Student: The target is an acylphosphatase from the Parcubacteria group: MERMFFRVIGLVQGVFFRESARTVAKSLGITGFVRNDADGSVVITAEGNGEALQKLEEWCKKGTEWSRVDRVESRKDTATGEFTGFEIR

The starting antibody Fv, with heavy (HC) and light (LC) chains each numbered sequentially, is: VH: EVQLVESGGGLMRPGGSLKLSCAASGFISGDSRESWVRQTPEKRLEWVAYILNRNGRTYYADTEKGRFTISRDNAKNTLYLQLSSLKIEDTAMYYCVRLDEDTPGKFYWGQGTSVTVSS VL: DIKMTQSPSSMYASLGERVTFTCKASQDIEFWLSWFQQRPGKSPKTLIYRADELADGVPSRFSGSGSGQDYSLTISSLEYEDMGVYFCLQFNKKLATFGGGTKLELK

This is the structural model for those sequences.
Amino acid sequence: MERMFFRVIGLVQGVFFRESARTVAKSLGITGFVRNDADGSVVITAEGNGEALQKLEEWCKKGTEWSRVDRVESRKDTATGEFTGFEIR
Amino acid sequence: EVQLVESGGGLMRPGGSLKLSCAASGFISGDSRESWVRQTPEKRLEWVAYILNRNGRTYYADTEKGRFTISRDNAKNTLYLQLSSLKIEDTAMYYCVRLDEDTPGKFYWGQGTSVTVSS
Amino acid sequence: DIKMTQSPSSMYASLGERVTFTCKASQDIEFWLSWFQQRPGKSPKTLIYRADELADGVPSRFSGSGSGQDYSLTISSLEYEDMGVYFCLQFNKKLATFGGGTKLELK
């Protein structure tokens, strides 16, 4: 089990990014959460297998039909197993 | 309690204009998509237009482009649809529909306002 | 635009029967599918969102399933108040599109 942090930068708030990220994460068996950050970005903490996390990152680079994703910053973190599902915060 | 109340419908001749209103109450402030959806006499549902409240971006069905204008008055918490150059095929029940991002999946529907276009 | 095809267009069923409606999209809609119920004379009401998530206050006899282009709504045991028309909706693209509806009538 691996853990990743993503920061999604662009026009990404108020465009149903968080709900879409939850749907993708659920379909990939990923746990964690997504939230809007005060700087206008969307941030994700995600735990799952490496292939699933890579697919979630690839989706984040695409975003929703209403969003414009300028870039995705990512960081590998130590997995904790603390999450039972994927939440919108 | 959350509520959406449409008004402004009526009987019109082709080429006429109407402005529909949707007053919203009881919603928590947050990001939302606010829409007009119509139901034809044949009972087909069609998405007409919507607005994303955070950035004010508007989206229209291709067949409605240039004839209808969606807008919002934030102070009154009211959504509008300006119908212009009305056609007989615009005859429908017009619903206000709201989807909040922070309560995902919950579509709130108003009761509708009727528009009839006939010569 | 994404075309949504519902089947059947109408059906008759008895109280207590299990009924299933289908909705097929013209392309992959990635679980962006909702189901609505419209009782006679009423506005539509949300039953299911994101293909399989039950909306608040909706009885557990309703369930949704599917992926990609193919989705279904099931009522496990039909009740009298379930009469009406059922619509699916995709909202994976800027233009949301509805299916043509399925009218459910009691025998």

Tutor: Every structure and outcome here is a computed prediction, with no experimental confirmation.

Student: Say we put G30→E into the HC. Gain, loss, or no real change in binding?

Tutor: A predicted gain. Neither residue at this CDR-H1 position makes steady contact with the target, but neighbouring HC D31 gains a hydrogen bond to the backbone of target G14. Replacing a flexible glycine may help settle the loop. This becomes the current lead.

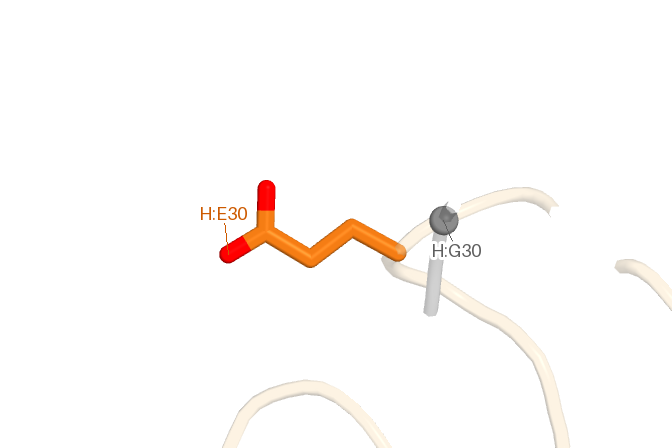
HC G30→E, with no target residue near enough to draw; close-ups show old side chains in gray, new ones in orange and target residues in blue. In every panel, a dashed line is a polar contact in that particular model; only those that persist from model to model count as bonds in the text.

Student: If HC R54→T were built, would it beat the current lead?

Tutor: Probably not; it is predicted to fall short. In CDR-H2, arginine hydrogen-bonds to target Q13 and lies against both Q13 and G14. Threonine keeps only the G14 contact, apparently too short to reach the rest.

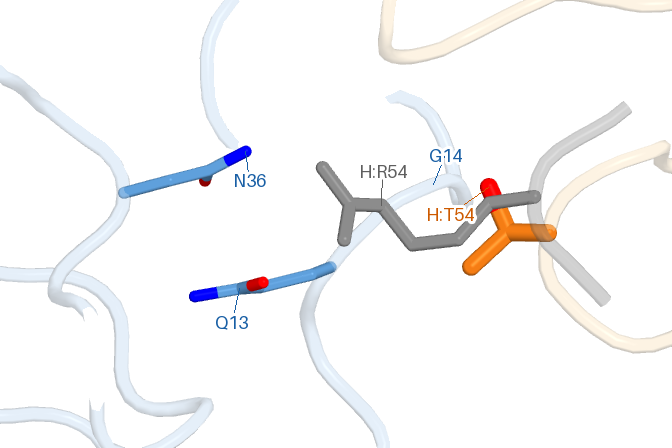
HC R54→T with target Q13, G14 and N36.

Student: Does HC L99→T favour or disfavour binding?

Tutor: Neither, in the prediction, so the leucine stays. This CDR-H3 position loses its contact with target F16, and HC D31 loses its polar links to target G14, R18 and N36. Meanwhile HC E101 gains backbone hydrogen bonds to target G14 and F16, which may compensate.

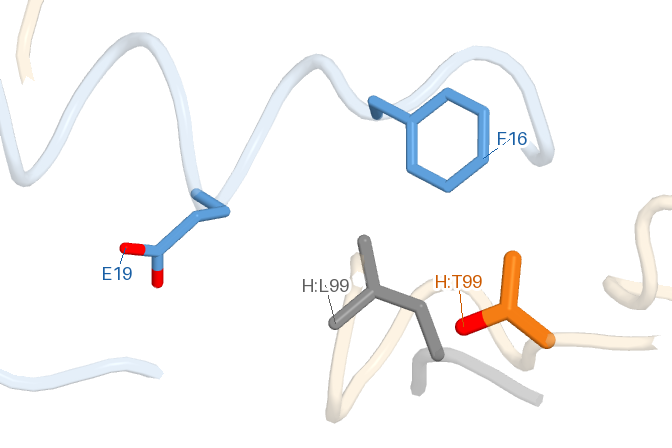
HC L99→T with target F16 and E19.

Student: Should HC S32→G bind worse than the current lead?

Tutor: No, it is expected to bind about the same. This CDR-H1 serine only grazes target F16, and glycine has no steady contact, so there seems little to lose. The lead is unchanged.

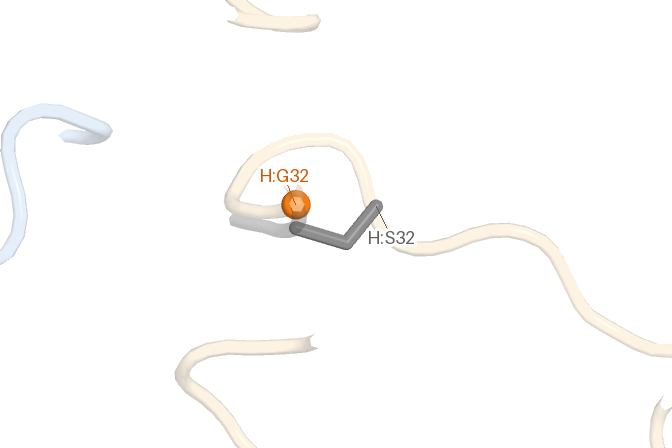
HC S32→G, with no target residue near enough to draw.

Student: What's the binding outcome of HC Y59→W?

Tutor: A large predicted reduction. Both rings rest against target W66 from CDR-H2, while HC R54 loses its hydrogen bond to target Q13. The bulkier indole may disturb the loop's fit, though the contacts don't explain so big a drop.

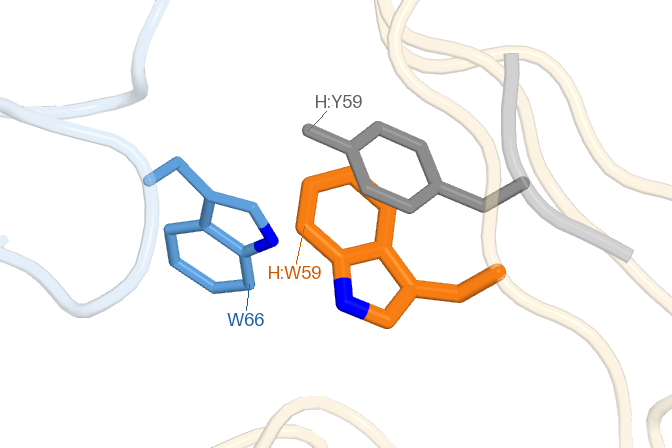
HC Y59→W with target W66.

Student: Does LC E53→D compromise binding relative to the current lead?

Tutor: No, it is predicted to match it. Either acid in CDR-L2 forms salt bridges with target R22 and K26, so the shorter one evidently still reaches. LC W32 loses contact with target E19, and LC R50 its packing against target T23, at no clear cost. Glutamate stays.

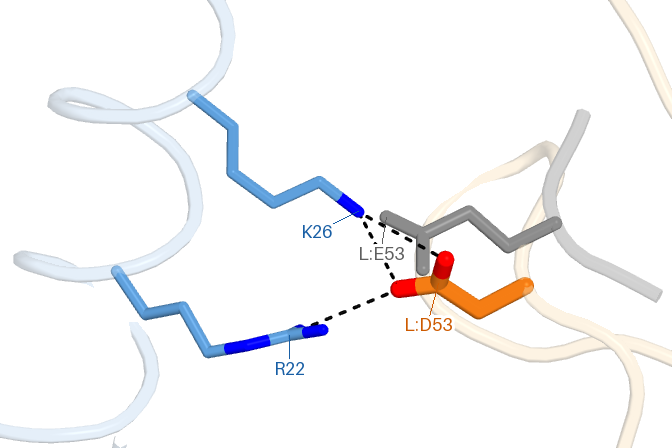
LC E53→D with target R22 and K26.

Student: Suppose we introduce LC K93→L. Gain, loss, or no real change?

Tutor: A predicted loss. The CDR-L3 lysine forms a salt bridge with target E65. Leucine still touches that glutamate but cannot pair with its charge, which probably accounts for the drop.

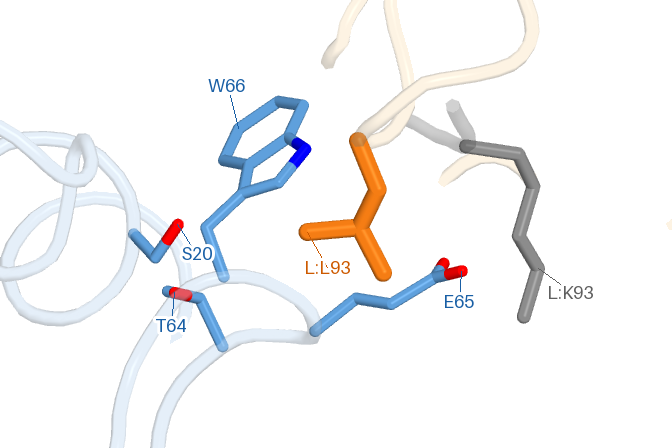
LC K93→L, the old binder overlaid on the new pose, with target S20, T64, E65 and W66.

Student: Would a candidate with HC L52→F outdo the current lead?

Tutor: Most likely, yes, by the prediction. From CDR-H2, leucine touches only target W66, whereas phenylalanine spans V15, F16 and W66. Filling that hydrophobic patch seems to outweigh the loss of HC R54's hydrogen bond to target Q13. This is now the current lead.

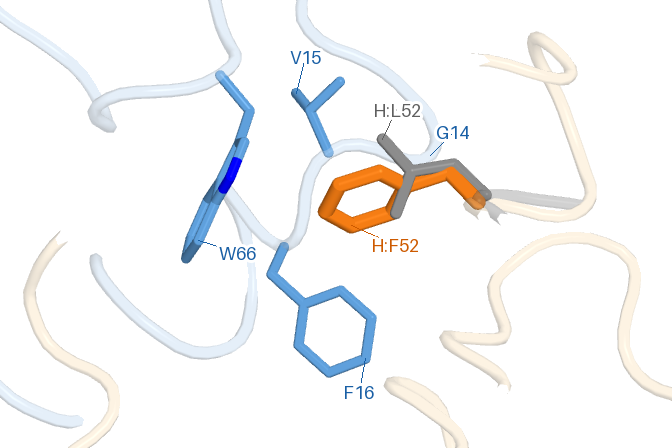
HC L52→F with target G14, V15, F16 and W66.

Student: Is HC L99→G favourable or unfavourable for binding?

Tutor: Unfavourable, as modelled. The contact with target F16 goes, HC D31 loses its hydrogen bond to target N36, and HC E101 loosens its hold on target R18. Hydrogen bonds from HC R54 to target Q13 and HC R57 to the backbone of target W66 don't make up for it. Threonine also gave up F16, in an earlier lead, without penalty, so glycine's flexibility or the gap it leaves may be the trouble.

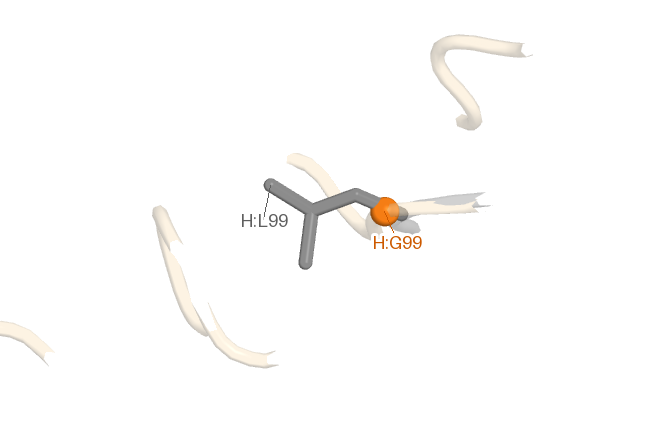
HC L99→G, the old binder overlaid on the new pose, with no target residue near enough to draw.

Student: Should we expect LC Y49→R to bind worse than the current lead?

Tutor: No, the prediction is about level. This framework tyrosine just brushes target R22, while arginine forms a salt bridge with target E19. LC R50 already pairs with E19, so a second positive charge may add little. Tyrosine stays.

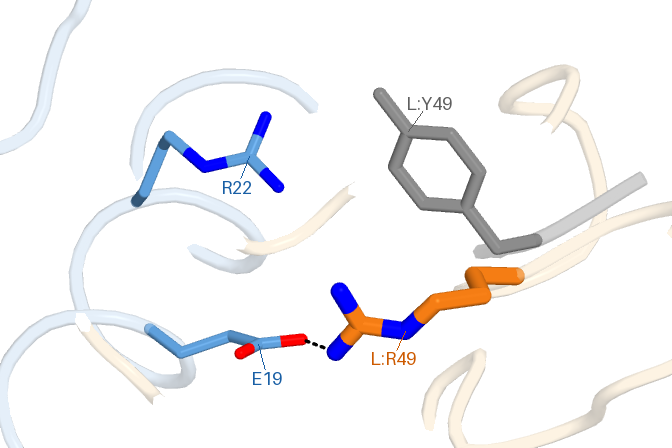
LC Y49→R with target E19 and R22.

Student: What does LC W32→F do to binding?

Tutor: It brings a predicted improvement. In CDR-L1, tryptophan lies against target E19 and S20, and phenylalanine against S20 and T23. LC R50 also no longer sits close to the like-charged target R22. The smaller ring may let this helix seat more comfortably. This candidate becomes the current lead.

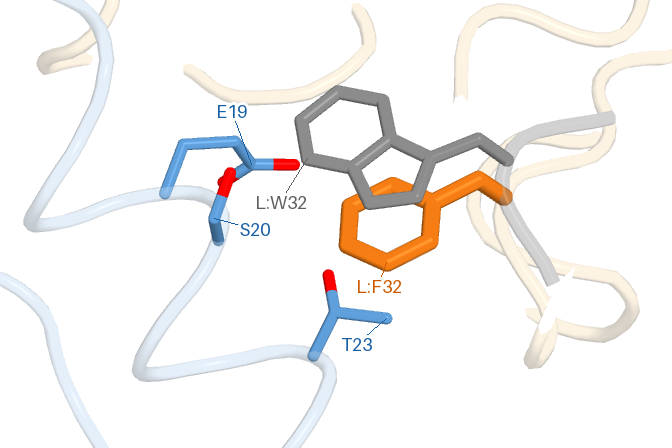
LC W32→F with target E19, S20 and T23.

Student: Does LC F91→M compromise binding?

Tutor: No, it is a predicted improvement, and it is carried forward. The CDR-L3 phenylalanine presses against target W66, which methionine hardly reaches. However, HC P104 shifts from target E19 to R22, and LC Y49 settles against E19. The benefit may come from that rearrangement, allowed by a more pliable side chain.

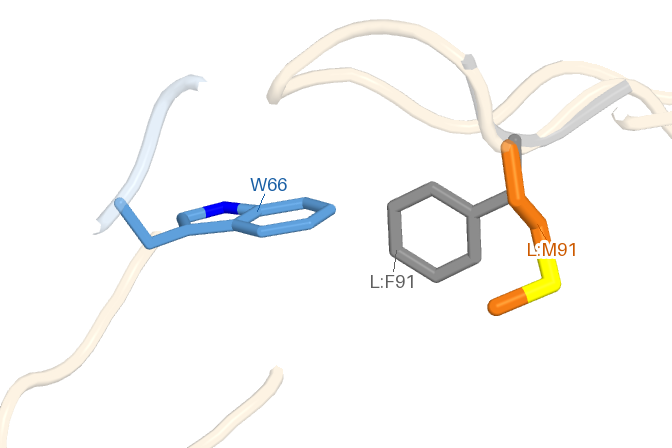
LC F91→M with target W66.

Student: Say we make HC F52→N. Gain, loss, or no real change?

Tutor: A large predicted loss. Phenylalanine covers target V15, F16 and W66, but with asparagine the complex cannot be placed reliably, so its contacts are unknown. A small polar side chain presumably suits this hydrophobic patch poorly.

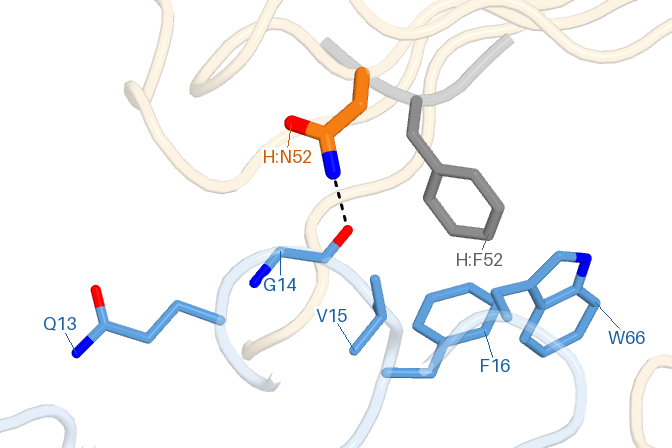
HC F52→N with target Q13, G14, V15, F16 and W66.

Student: Assuming LC F32→W were built, would it beat the current lead?

Tutor: Probably not; it is expected to fall short. Tryptophan keeps target S20 but loses T23. LC R50 gains packing against target E19, but LC Y49 loses its hydrogen bond there, HC E101 its packing there, and HC P104 its contact with target R22. The smaller ring thus does better with either residue at LC 91.

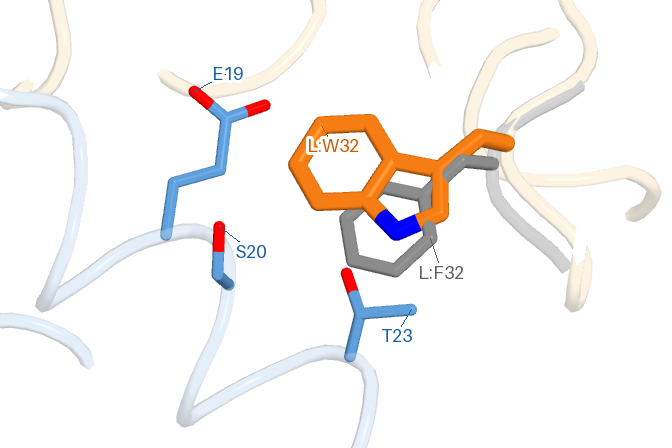
LC F32→W with target E19, S20 and T23.

Student: Does HC D31→N help or hinder binding?

Tutor: It is predicted to hinder it. This CDR-H1 aspartate forms a salt bridge with target R18 and hydrogen bonds to N36 and the G14 backbone. Asparagine, similar in size but neutral, only skims these residues, suggesting that the charge anchors the network. LC Y49 also loses target E19, and HC P104 loses target R22.

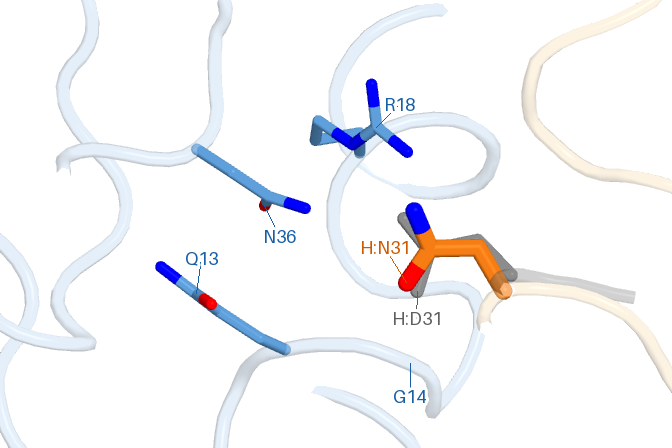
HC D31→N with target Q13, G14, R18 and N36.

Student: Should LC E53→S bind worse than the current lead?

Tutor: Yes, far worse in the prediction. The salt bridges to target R22 and K26 give way to a hydrogen bond to K26. HC P104 also loses target I88, and LC Y49 loses target E19. Since aspartate was tolerated, negative charge seems to matter more here than length.

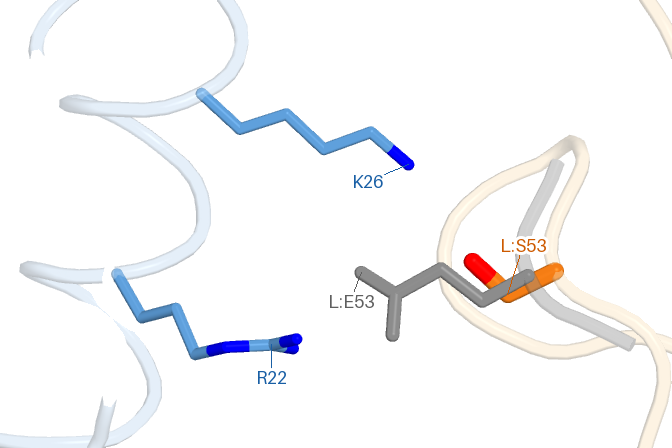
LC E53→S with target R22 and K26.

Student: What's the outcome of HC R33→M?

Tutor: A predicted reduction. Both side chains lie against target F16 from CDR-H1, but HC P104 moves from target R22 to E19, and LC Y49 loses E19. Arginine may offer a cation–π interaction with F16 that methionine cannot, though the contacts don't establish that.

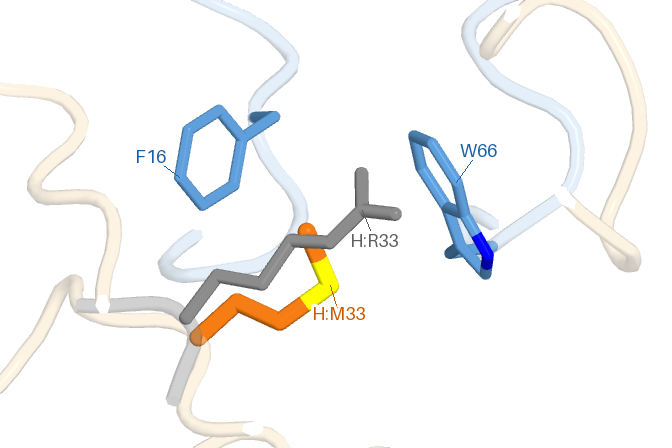
HC R33→M with target F16 and W66.

Student: Which candidate is best overall?

Tutor: The one with HC G30→E + HC L52→F + LC W32→F + LC F91→M. It has a confidently modelled interface and is predicted to bind far better than the starting antibody.

Its sequence is: VH: EVQLVESGGGLMRPGGSLKLSCAASGFISEDSRESWVRQTPEKRLEWVAYIFNRNGRTYYADTEKGRFTISRDNAKNTLYLQLSSLKIEDTAMYYCVRLDEDTPGKFYWGQGTSVTVSS VL: DIKMTQSPSSMYASLGERVTFTCKASQDIEFFLSWFQQRPGKSPKTLIYRADELADGVPSRFSGSGSGQDYSLTISSLEYEDMGVYFCLQMNKKLATFGGGTKLELK

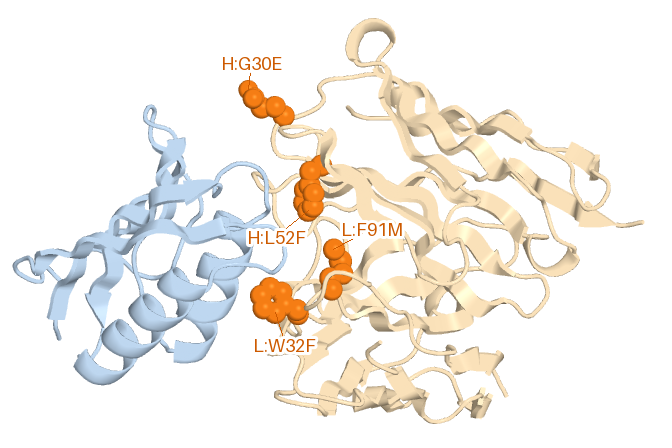
The final complex, with the target in pale blue, the binder in pale orange and side chains that differ from the start as orange spheres.

Student: So what does this target want from a binder?

Tutor: The predictions favour hydrophobic cover for target V15, F16 and W66, with phenylalanine at HC 52, flanked by arginine at HC 33 and tyrosine at HC 59. They also favour matched charges: aspartate at HC 31 for target R18, either acid at LC 53 for target R22 and K26, and lysine at LC 93 for target E65. HC 54 does better with a long arginine reaching target Q13. HC E101 and D102 also pair with target R18, and LC R50 with target E19, though these positions were not varied.

Extra bulk is not always rewarded: phenylalanine is preferred to tryptophan at LC 32, and methionine to phenylalanine at LC 91. Glutamate at HC 30 seems to help indirectly. The predictions argue against glycine at HC 99 and neutral replacements at HC 31 or LC 93, and most strongly against asparagine at HC 52, tryptophan at HC 59 and serine at LC 53.